# Variants of a nanobody against Gimesia CutA

The starting design is a nanobody that sits mainly on β-strands of its target, the divalent-cation tolerance protein CutA from Gimesia, using its CDR2 and CDR3 loops. None of these binders has been made or tested; all structures and binding effects are predictions.

Target sequence: MSIITTGHIFLKRPYEVANATALKQVLQEQGGELHGSSDERYWELIKHQLIITIKVQPITELLDQCQTELSLLGLAPDDVPEVITVEGLMESIDLCQSITDQLASSLAGVTGGAEHCH

Starting nanobody: QVQLVETGGGLVQPGGSLRLSCTASGFTFSDFPMNWVRQAPGKGLEWLSGIAIFSGAAYYVDSVKGRFTISRDNAKNTLYLQMNSLQPDDTAVYFCARPKQRDLNFDPDMTYWGQGTQVTVSS

Predicted structure:
Amino acid sequence: MSIITTGHIFLKRPYEVANATALKQVLQEQGGELHGSSDERYWELIKHQLIITIKVQPITELLDQCQTELSLLGLAPDDVPEVITVEGLMESIDLCQSITDQLASSLAGVTGGAEHCH
Amino acid sequence: QVQLVETGGGLVQPGGSLRLSCTASGFTFSDFPMNWVRQAPGKGLEWLSGIAIFSGAAYYVDSVKGRFTISRDNAKNTLYLQMNSLQPDDTAVYFCARPKQRDLNFDPDMTYWGQGTQVTVSS
Repeated sequence: MSIITTGHIFLKRPYEVANATALKQVLQEQGGELHGSSDERYWELIKHQLIITIKVQPITELLDQCQTELSLLGLAPDDVPEVITVEGLMESIDLCQSITDQLASSLAGVTGGAEHCH
Repeated sequence: QVQLVETGGGLVQPGGSLRLSCTASGFTFSDFPMNWVRQAPGKGLEWLSGIAIFSGAAYYVDSVKGRFTISRDNAKNTLYLQMNSLQPDDTAVYFCARPKQRDLNFDPDMTYWGQGTQVTVSS
């Protein structure tokens, strides 16, 4: 039973300084309360009493979950070393979609490419 | 090596309270969200509550909101469920659950489970 909404952003470059800086900036600009892990690969954002999580993981950890999206985008796993997952309860679907879209836009323009399915 | 051990179940009268504990070992407890899940006799699994890693934000299925409180003590590697105003239909085996990844989504196939503790609410 899923009460969760999930969005994925596929990074065409490793998660390093440029990608991490862009991700953090987008999350900081959301307002609300933001907490990040020391490796900057896991974030909790609380806004309007909604919790959103943002994770950065190697594609190898998410192959089963992402196969359909990769196929729709015409991408092989070797082309996208890292994936950002934006996740929240179904009550936060609009906020999750907004954050996913903003991350995809920022990372596509600044960090050498990112892709997502809407 | 992931181990979750639930304690604190038992027999209680309607309107009563119990506090369940779950002691975790074999992983860095503070790095994972945690959940409580129950299974009533002859029924499927029912997710009840989860707690976030950093914020301590807690979320609940509607049927337990206001009666149950999830909490964690990272220094003791322990997850708690305070259950108040218990009713006979709260009778179930209660499981502590950790997702295999740091996910909010409850997926029984991607979950490390405790062995459960029986809660029986009977008049």

Numbering is sequential along each chain and follows no antibody scheme. In CDR2, Ile53, Phe54 and Ser55 all make backbone hydrogen bonds with target Glu44, while Ala57 rests on target Ile51 and Tyr59 on target Leu89. In CDR3, Arg102 lies against target Tyr42, Asp103 pairs with target Lys55, and Leu104 meets target Ile4 and Thr53. Framework Trp47 touches target Ile3. Each mutant is built on, and compared with, the best design so far, the incumbent.

1. Proline in place of Arg102 gives a poorer predicted binder. The arginine lies against target Tyr42, and the mutant has no reliable pose. Proline removes the long side chain and restricts the CDR3 backbone, and either could be responsible.

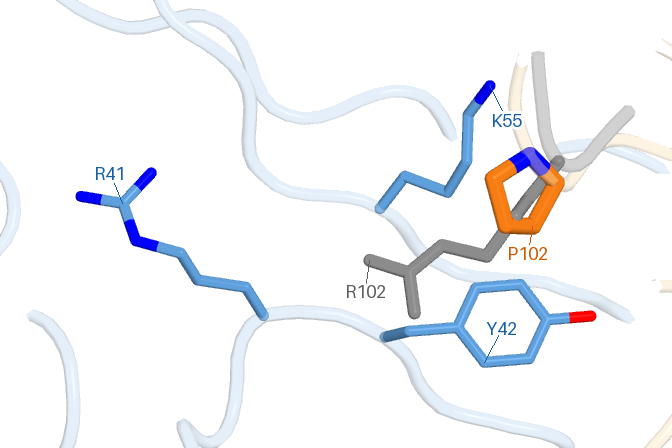
Proline in place of Arg102, with the old side chain gray, the new one orange and target Arg41, Tyr42 and Lys55 blue. Here and below, any dashes link polar atoms that lie close in one sampled model; the text goes by what most predictions agree on, which may be fewer bonds.

2. With lysine in place of Tyr59, predicted binding is poorer. The tyrosine ring covers target Leu89, and a flexible, charged side chain is probably a weak substitute on that hydrophobic surface. The lysine itself cannot be placed with confidence.

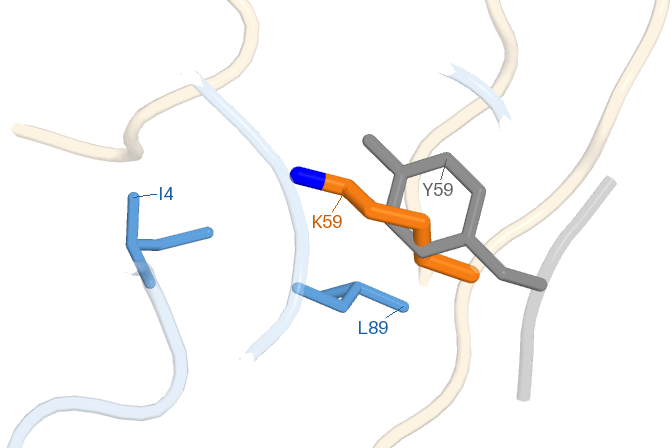
Lysine in place of Tyr59, near target Ile4 and Leu89.

3. Glutamine in place of Ser55 makes a poorer predicted binder. Serine hydrogen-bonds to target Glu44 through both backbone and side chain while fitting against target Ile46. Glutamine may be too long to keep that arrangement, though its position is uncertain.

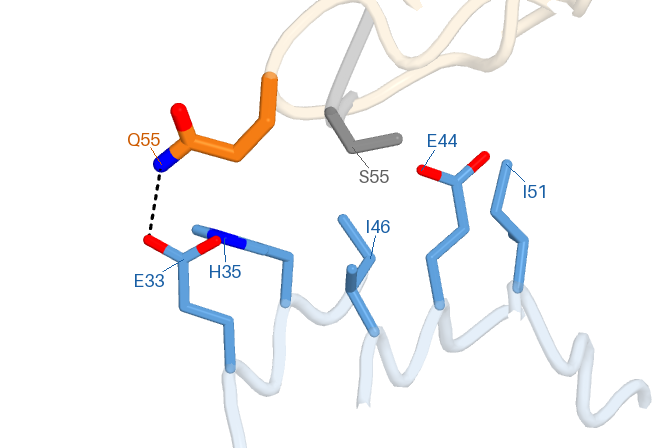
Glutamine in place of Ser55, with target His35, Glu44 and Ile46.

4. Asparagine in place of Arg102 yields a poorer predicted binder, with no dependable pose. A short, neutral amide presumably cannot match the reach of arginine along the ring of target Tyr42, and it gives up the positive charge as well.

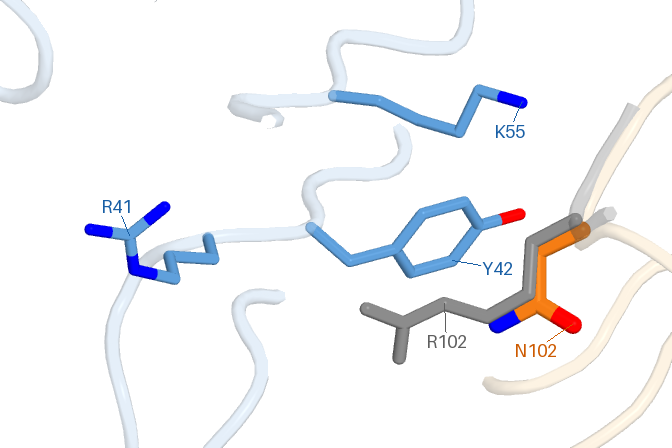
Asparagine in place of Arg102, beside target Arg41, Tyr42 and Lys55.

5. Asparagine in place of Asp103 leaves predicted binding about the same. The salt bridge to target Lys55 becomes a hydrogen bond, and a negative charge no longer sits beside target Glu87. Lost attraction and relieved repulsion may roughly cancel. The incumbent keeps its aspartate.

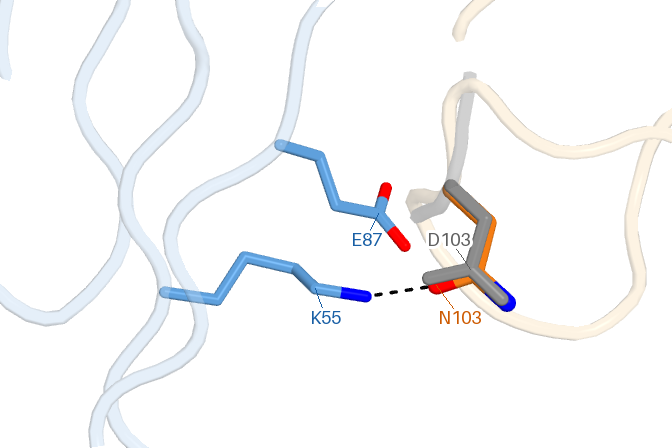
Asparagine in place of Asp103, with target Lys55 and Glu87.

6. The mutant with leucine in place of Arg102 is a poorer predicted binder. Leucine could in principle pack against target Tyr42 as arginine does, but no convincing pose emerges. Hydrophobicity alone seems insufficient at this position.

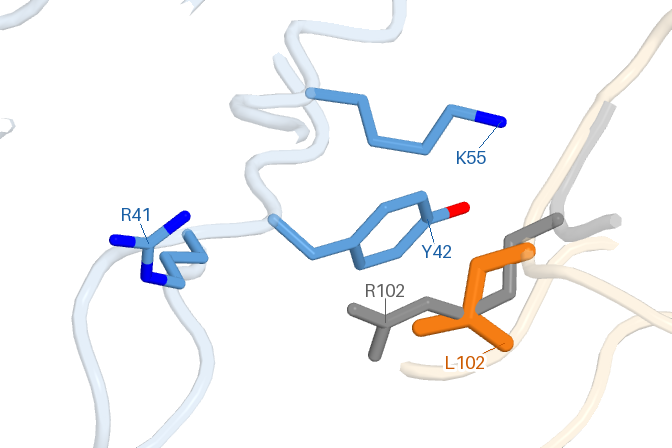
Leucine in place of Arg102, near target Arg41, Tyr42 and Lys55.

7. Valine in place of Phe54, together with histidine in place of Leu104, gives a comparable predicted binder, and neither is kept. Phe54 spreads over target His35, Gly36, Ser37, Tyr42 and Glu44, while Leu104 contacts target Ile4 and Thr53. The mutant's pose is uncertain, so contacts cannot explain why changing both matters so little.

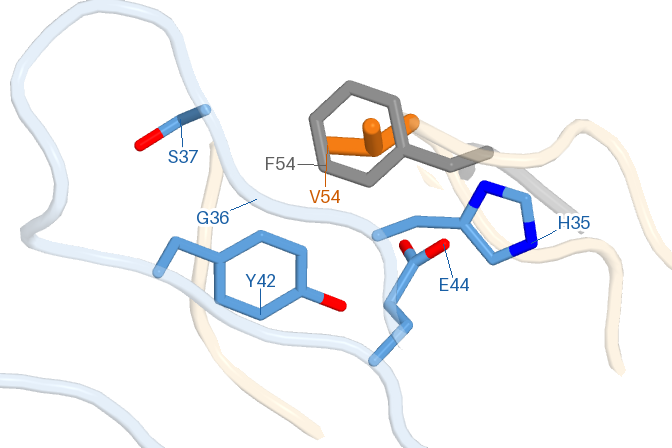
Valine in place of Phe54, with target His35, Gly36, Ser37, Tyr42 and Glu44.

8. Lysine in place of Ala52 produces a poorer predicted binder. Alanine only grazes target Glu44 and Ile51. Lysine might have paired with the glutamate, but it finds no well-defined placement; a charge beside the hydrophobic isoleucine may be hard to accommodate.

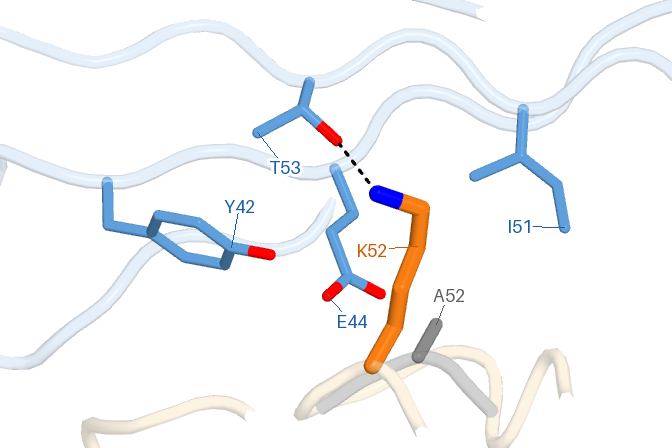
Lysine in place of Ala52, near target Tyr42, Glu44, Ile51 and Thr53.

9. With tryptophan in place of Arg102, the nanobody is a poorer predicted binder. No trustworthy pose shows the indole taking over the contact with target Tyr42. Aromatic bulk apparently does not substitute for arginine's combination of length, flexibility and charge.

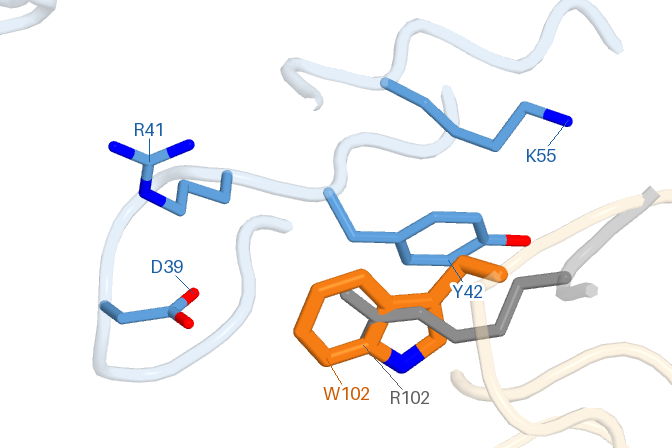
Tryptophan in place of Arg102, with target Asp39, Arg41, Tyr42 and Lys55.

10. Asparagine in place of Phe54 and aspartate in place of Arg102 together make a poorer predicted binder. Both original residues lean on target Tyr42, and both become short and polar, one with its charge reversed. The pose is unresolved, and the loss cannot be assigned to either replacement alone.

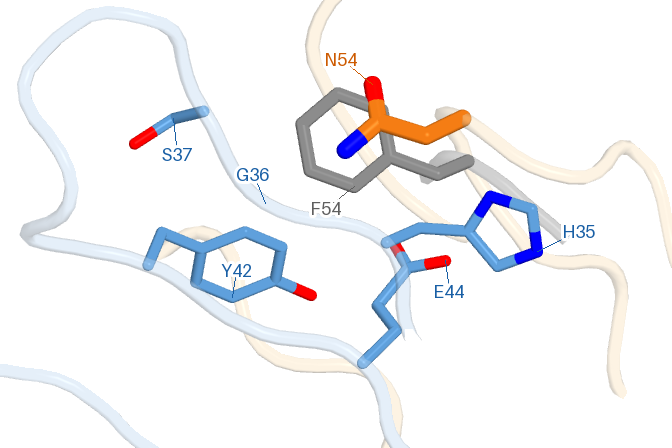
Asparagine in place of Phe54, near target His35, Gly36, Ser37, Tyr42 and Glu44.

11. Valine in place of Leu104 results in poorer predicted binding. Leucine reaches target Ile4 and Thr53 and makes a backbone hydrogen bond with target Glu87. The shorter, β-branched valine may fall short of that surface, although there is no reliable pose to confirm it.

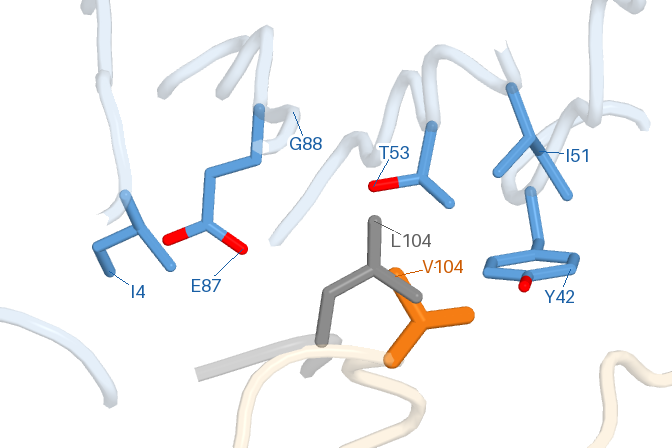
Valine in place of Leu104, with target Ile4, Thr53 and Glu87.

12. Methionine in place of Ala52, together with leucine in place of Phe54, gives a far better predicted binder, which becomes the incumbent. Met52 packs against target Glu44 and Ile51, which alanine hardly reaches. Leu54 keeps the phenylalanine's contacts except target Ser37. Nearby, Ser55 gains target His35 and Ala57 gains target Ile46, while framework Trp47 leaves target Ile3. CDR2 seems to seat more snugly, but the credit belongs to the pair.

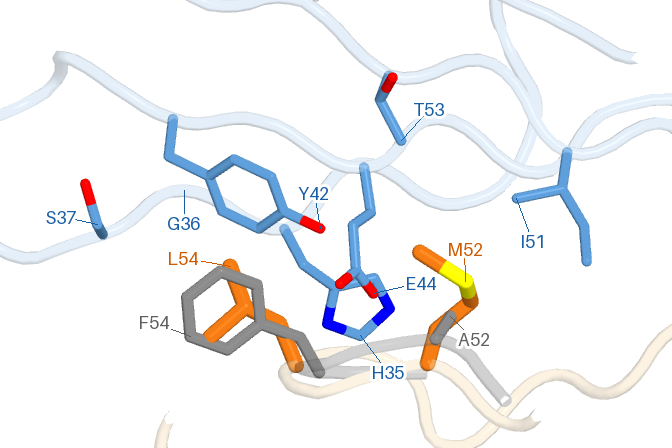
Methionine and leucine in place of Ala52 and Phe54, respectively, with target His35, Tyr42, Glu44 and Ile51.

13. Tyrosine in place of Ile53 changes predicted binding little, and the incumbent stands. Either side chain rests on target Tyr42, with the same backbone hydrogen bond to target Glu44. Elsewhere, Leu104 gains contact with target Glu87 while Arg102 loses target Tyr42, perhaps an even trade.

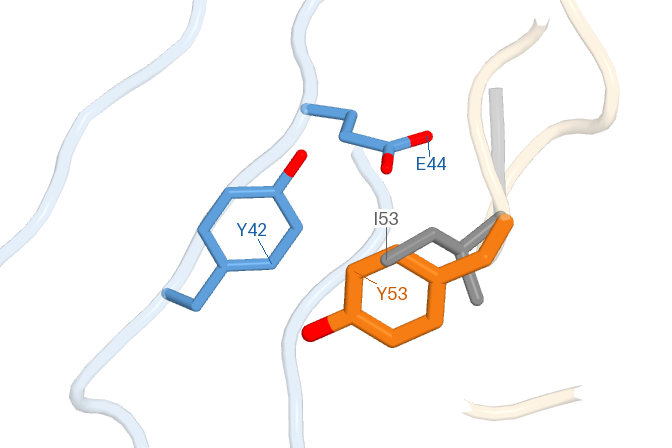
Tyrosine in place of Ile53, beside target Tyr42 and Glu44.

14. The mutant with glycine in place of Asp103 is a better predicted binder and takes over as incumbent. Glycine scarcely meets the target, giving up the salt bridge to target Lys55 along with the repulsion from target Glu87. Its neighbours gain: Arg102 forms a salt bridge with target Asp39, and Leu104 engages target Glu87 through packing and a backbone hydrogen bond. Since asparagine also removes the charge, without benefit in the starting design, glycine's small size or backbone freedom probably contributes.

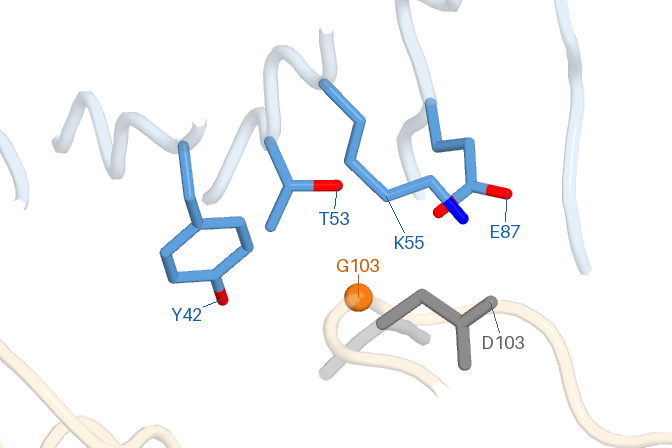
Glycine in place of Asp103, with target Tyr42, Thr53, Lys55 and Glu87.

15. Aspartate in place of Ser55 makes a poorer predicted binder. Serine's hydrogen bonds to target Glu44 and its packing against target His35 and Ile46 disappear, plausibly because the two carboxylates repel. The nanobody shifts: its Asp31 picks up target Ser37 and Ser38, but Leu54 loses target Gly36 and Tyr42, and Ala57 loses target Ile51.

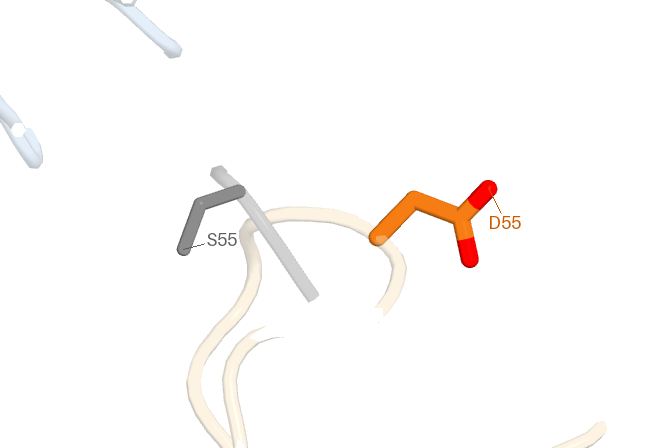
Aspartate in place of Ser55, with the old binder laid onto the new pose.

16. With glutamine in place of Leu54, predicted binding is poorer. Glutamine retains all the leucine's partners and adds target Ser37, and binder Phe106 gains target Ile3, so the contacts do not explain the decline. One possibility is the cost of partly burying a polar amide.

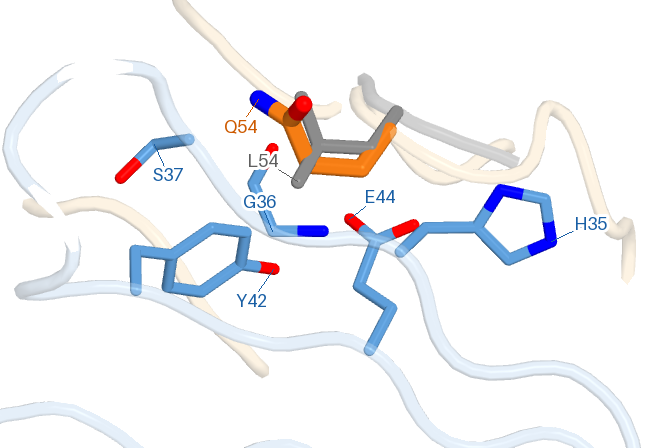
Glutamine in place of Leu54, near target His35, Gly36, Ser37, Tyr42 and Glu44.

17. Asparagine in place of Met52 yields a poorer predicted binder. Both touch target Glu44, but the shorter, polar side chain probably fills the space less well. Binder Trp47 gains target Leu89, while binder Asp62 comes close to target Glu91, a pairing of like charges that may add a penalty.

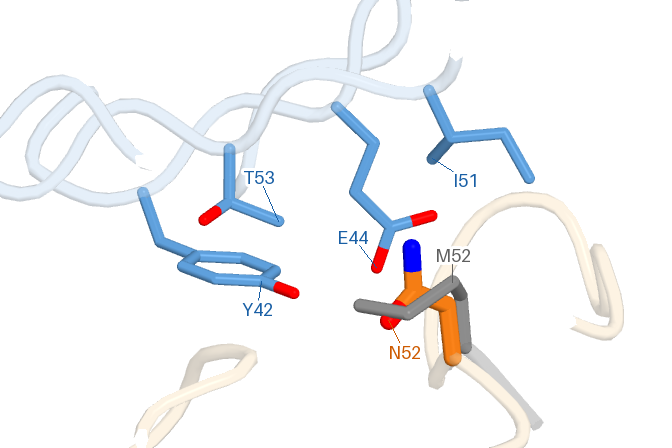
Asparagine in place of Met52, with target Tyr42, Glu44, Ile51 and Thr53.

18. Proline in place of Ile53 gives a better predicted binder and is carried forward. Proline has no amide hydrogen, and this position's backbone hydrogen bond to target Glu44 is lost, but the ring packs against both target Tyr42 and Glu44. That packing, perhaps with a stiffer CDR2, appears to outweigh the loss.

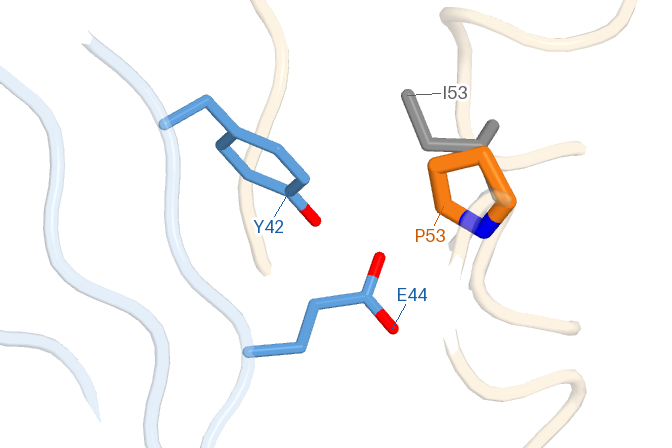
Proline in place of Ile53, beside target Tyr42 and Glu44.

This last incumbent is the best design overall and a far better predicted binder than the start, with a confidently modelled interface. It carries Met52, Pro53, Leu54 and Gly103.

Final nanobody: QVQLVETGGGLVQPGGSLRLSCTASGFTFSDFPMNWVRQAPGKGLEWLSGIMPLSGAAYYVDSVKGRFTISRDNAKNTLYLQMNSLQPDDTAVYFCARPKQRGLNFDPDMTYWGQGTQVTVSS

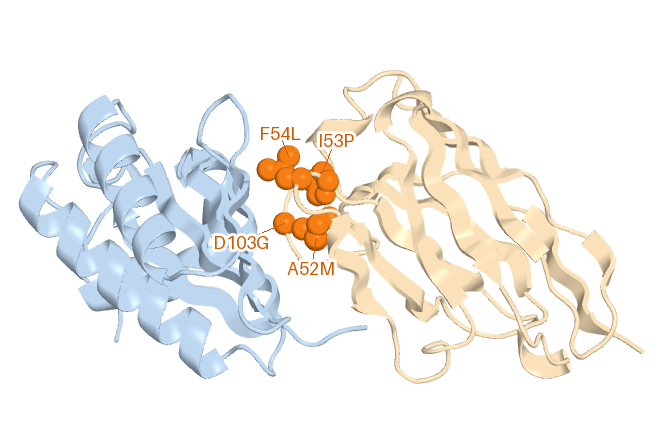
The final complex, with the target pale blue, the binder pale orange and side chains that differ from the start as orange spheres.

The predictions favor a binder whose CDR2 fits closely around target Tyr42 and Glu44. That means nonpolar side chains at binder positions 52 and 54, best seen as the methionine and leucine pair, proline at 53, and a small hydrogen-bonding serine at 55. Tyr59 extends this surface over target Ile51 and Leu89.

In CDR3 they favor arginine at 102, which lies on target Tyr42 and pairs with target Asp39, followed by a flexible glycine at 103. Leucine at 104 has the reach to cover target Ile51, Thr53, Glu87 and Gly88.

The replacements to avoid, by these predictions, are lysine or asparagine at binder position 52, glutamine at 54, glutamine or aspartate at 55, lysine at 59, valine at 104, and every substitute tried for Arg102.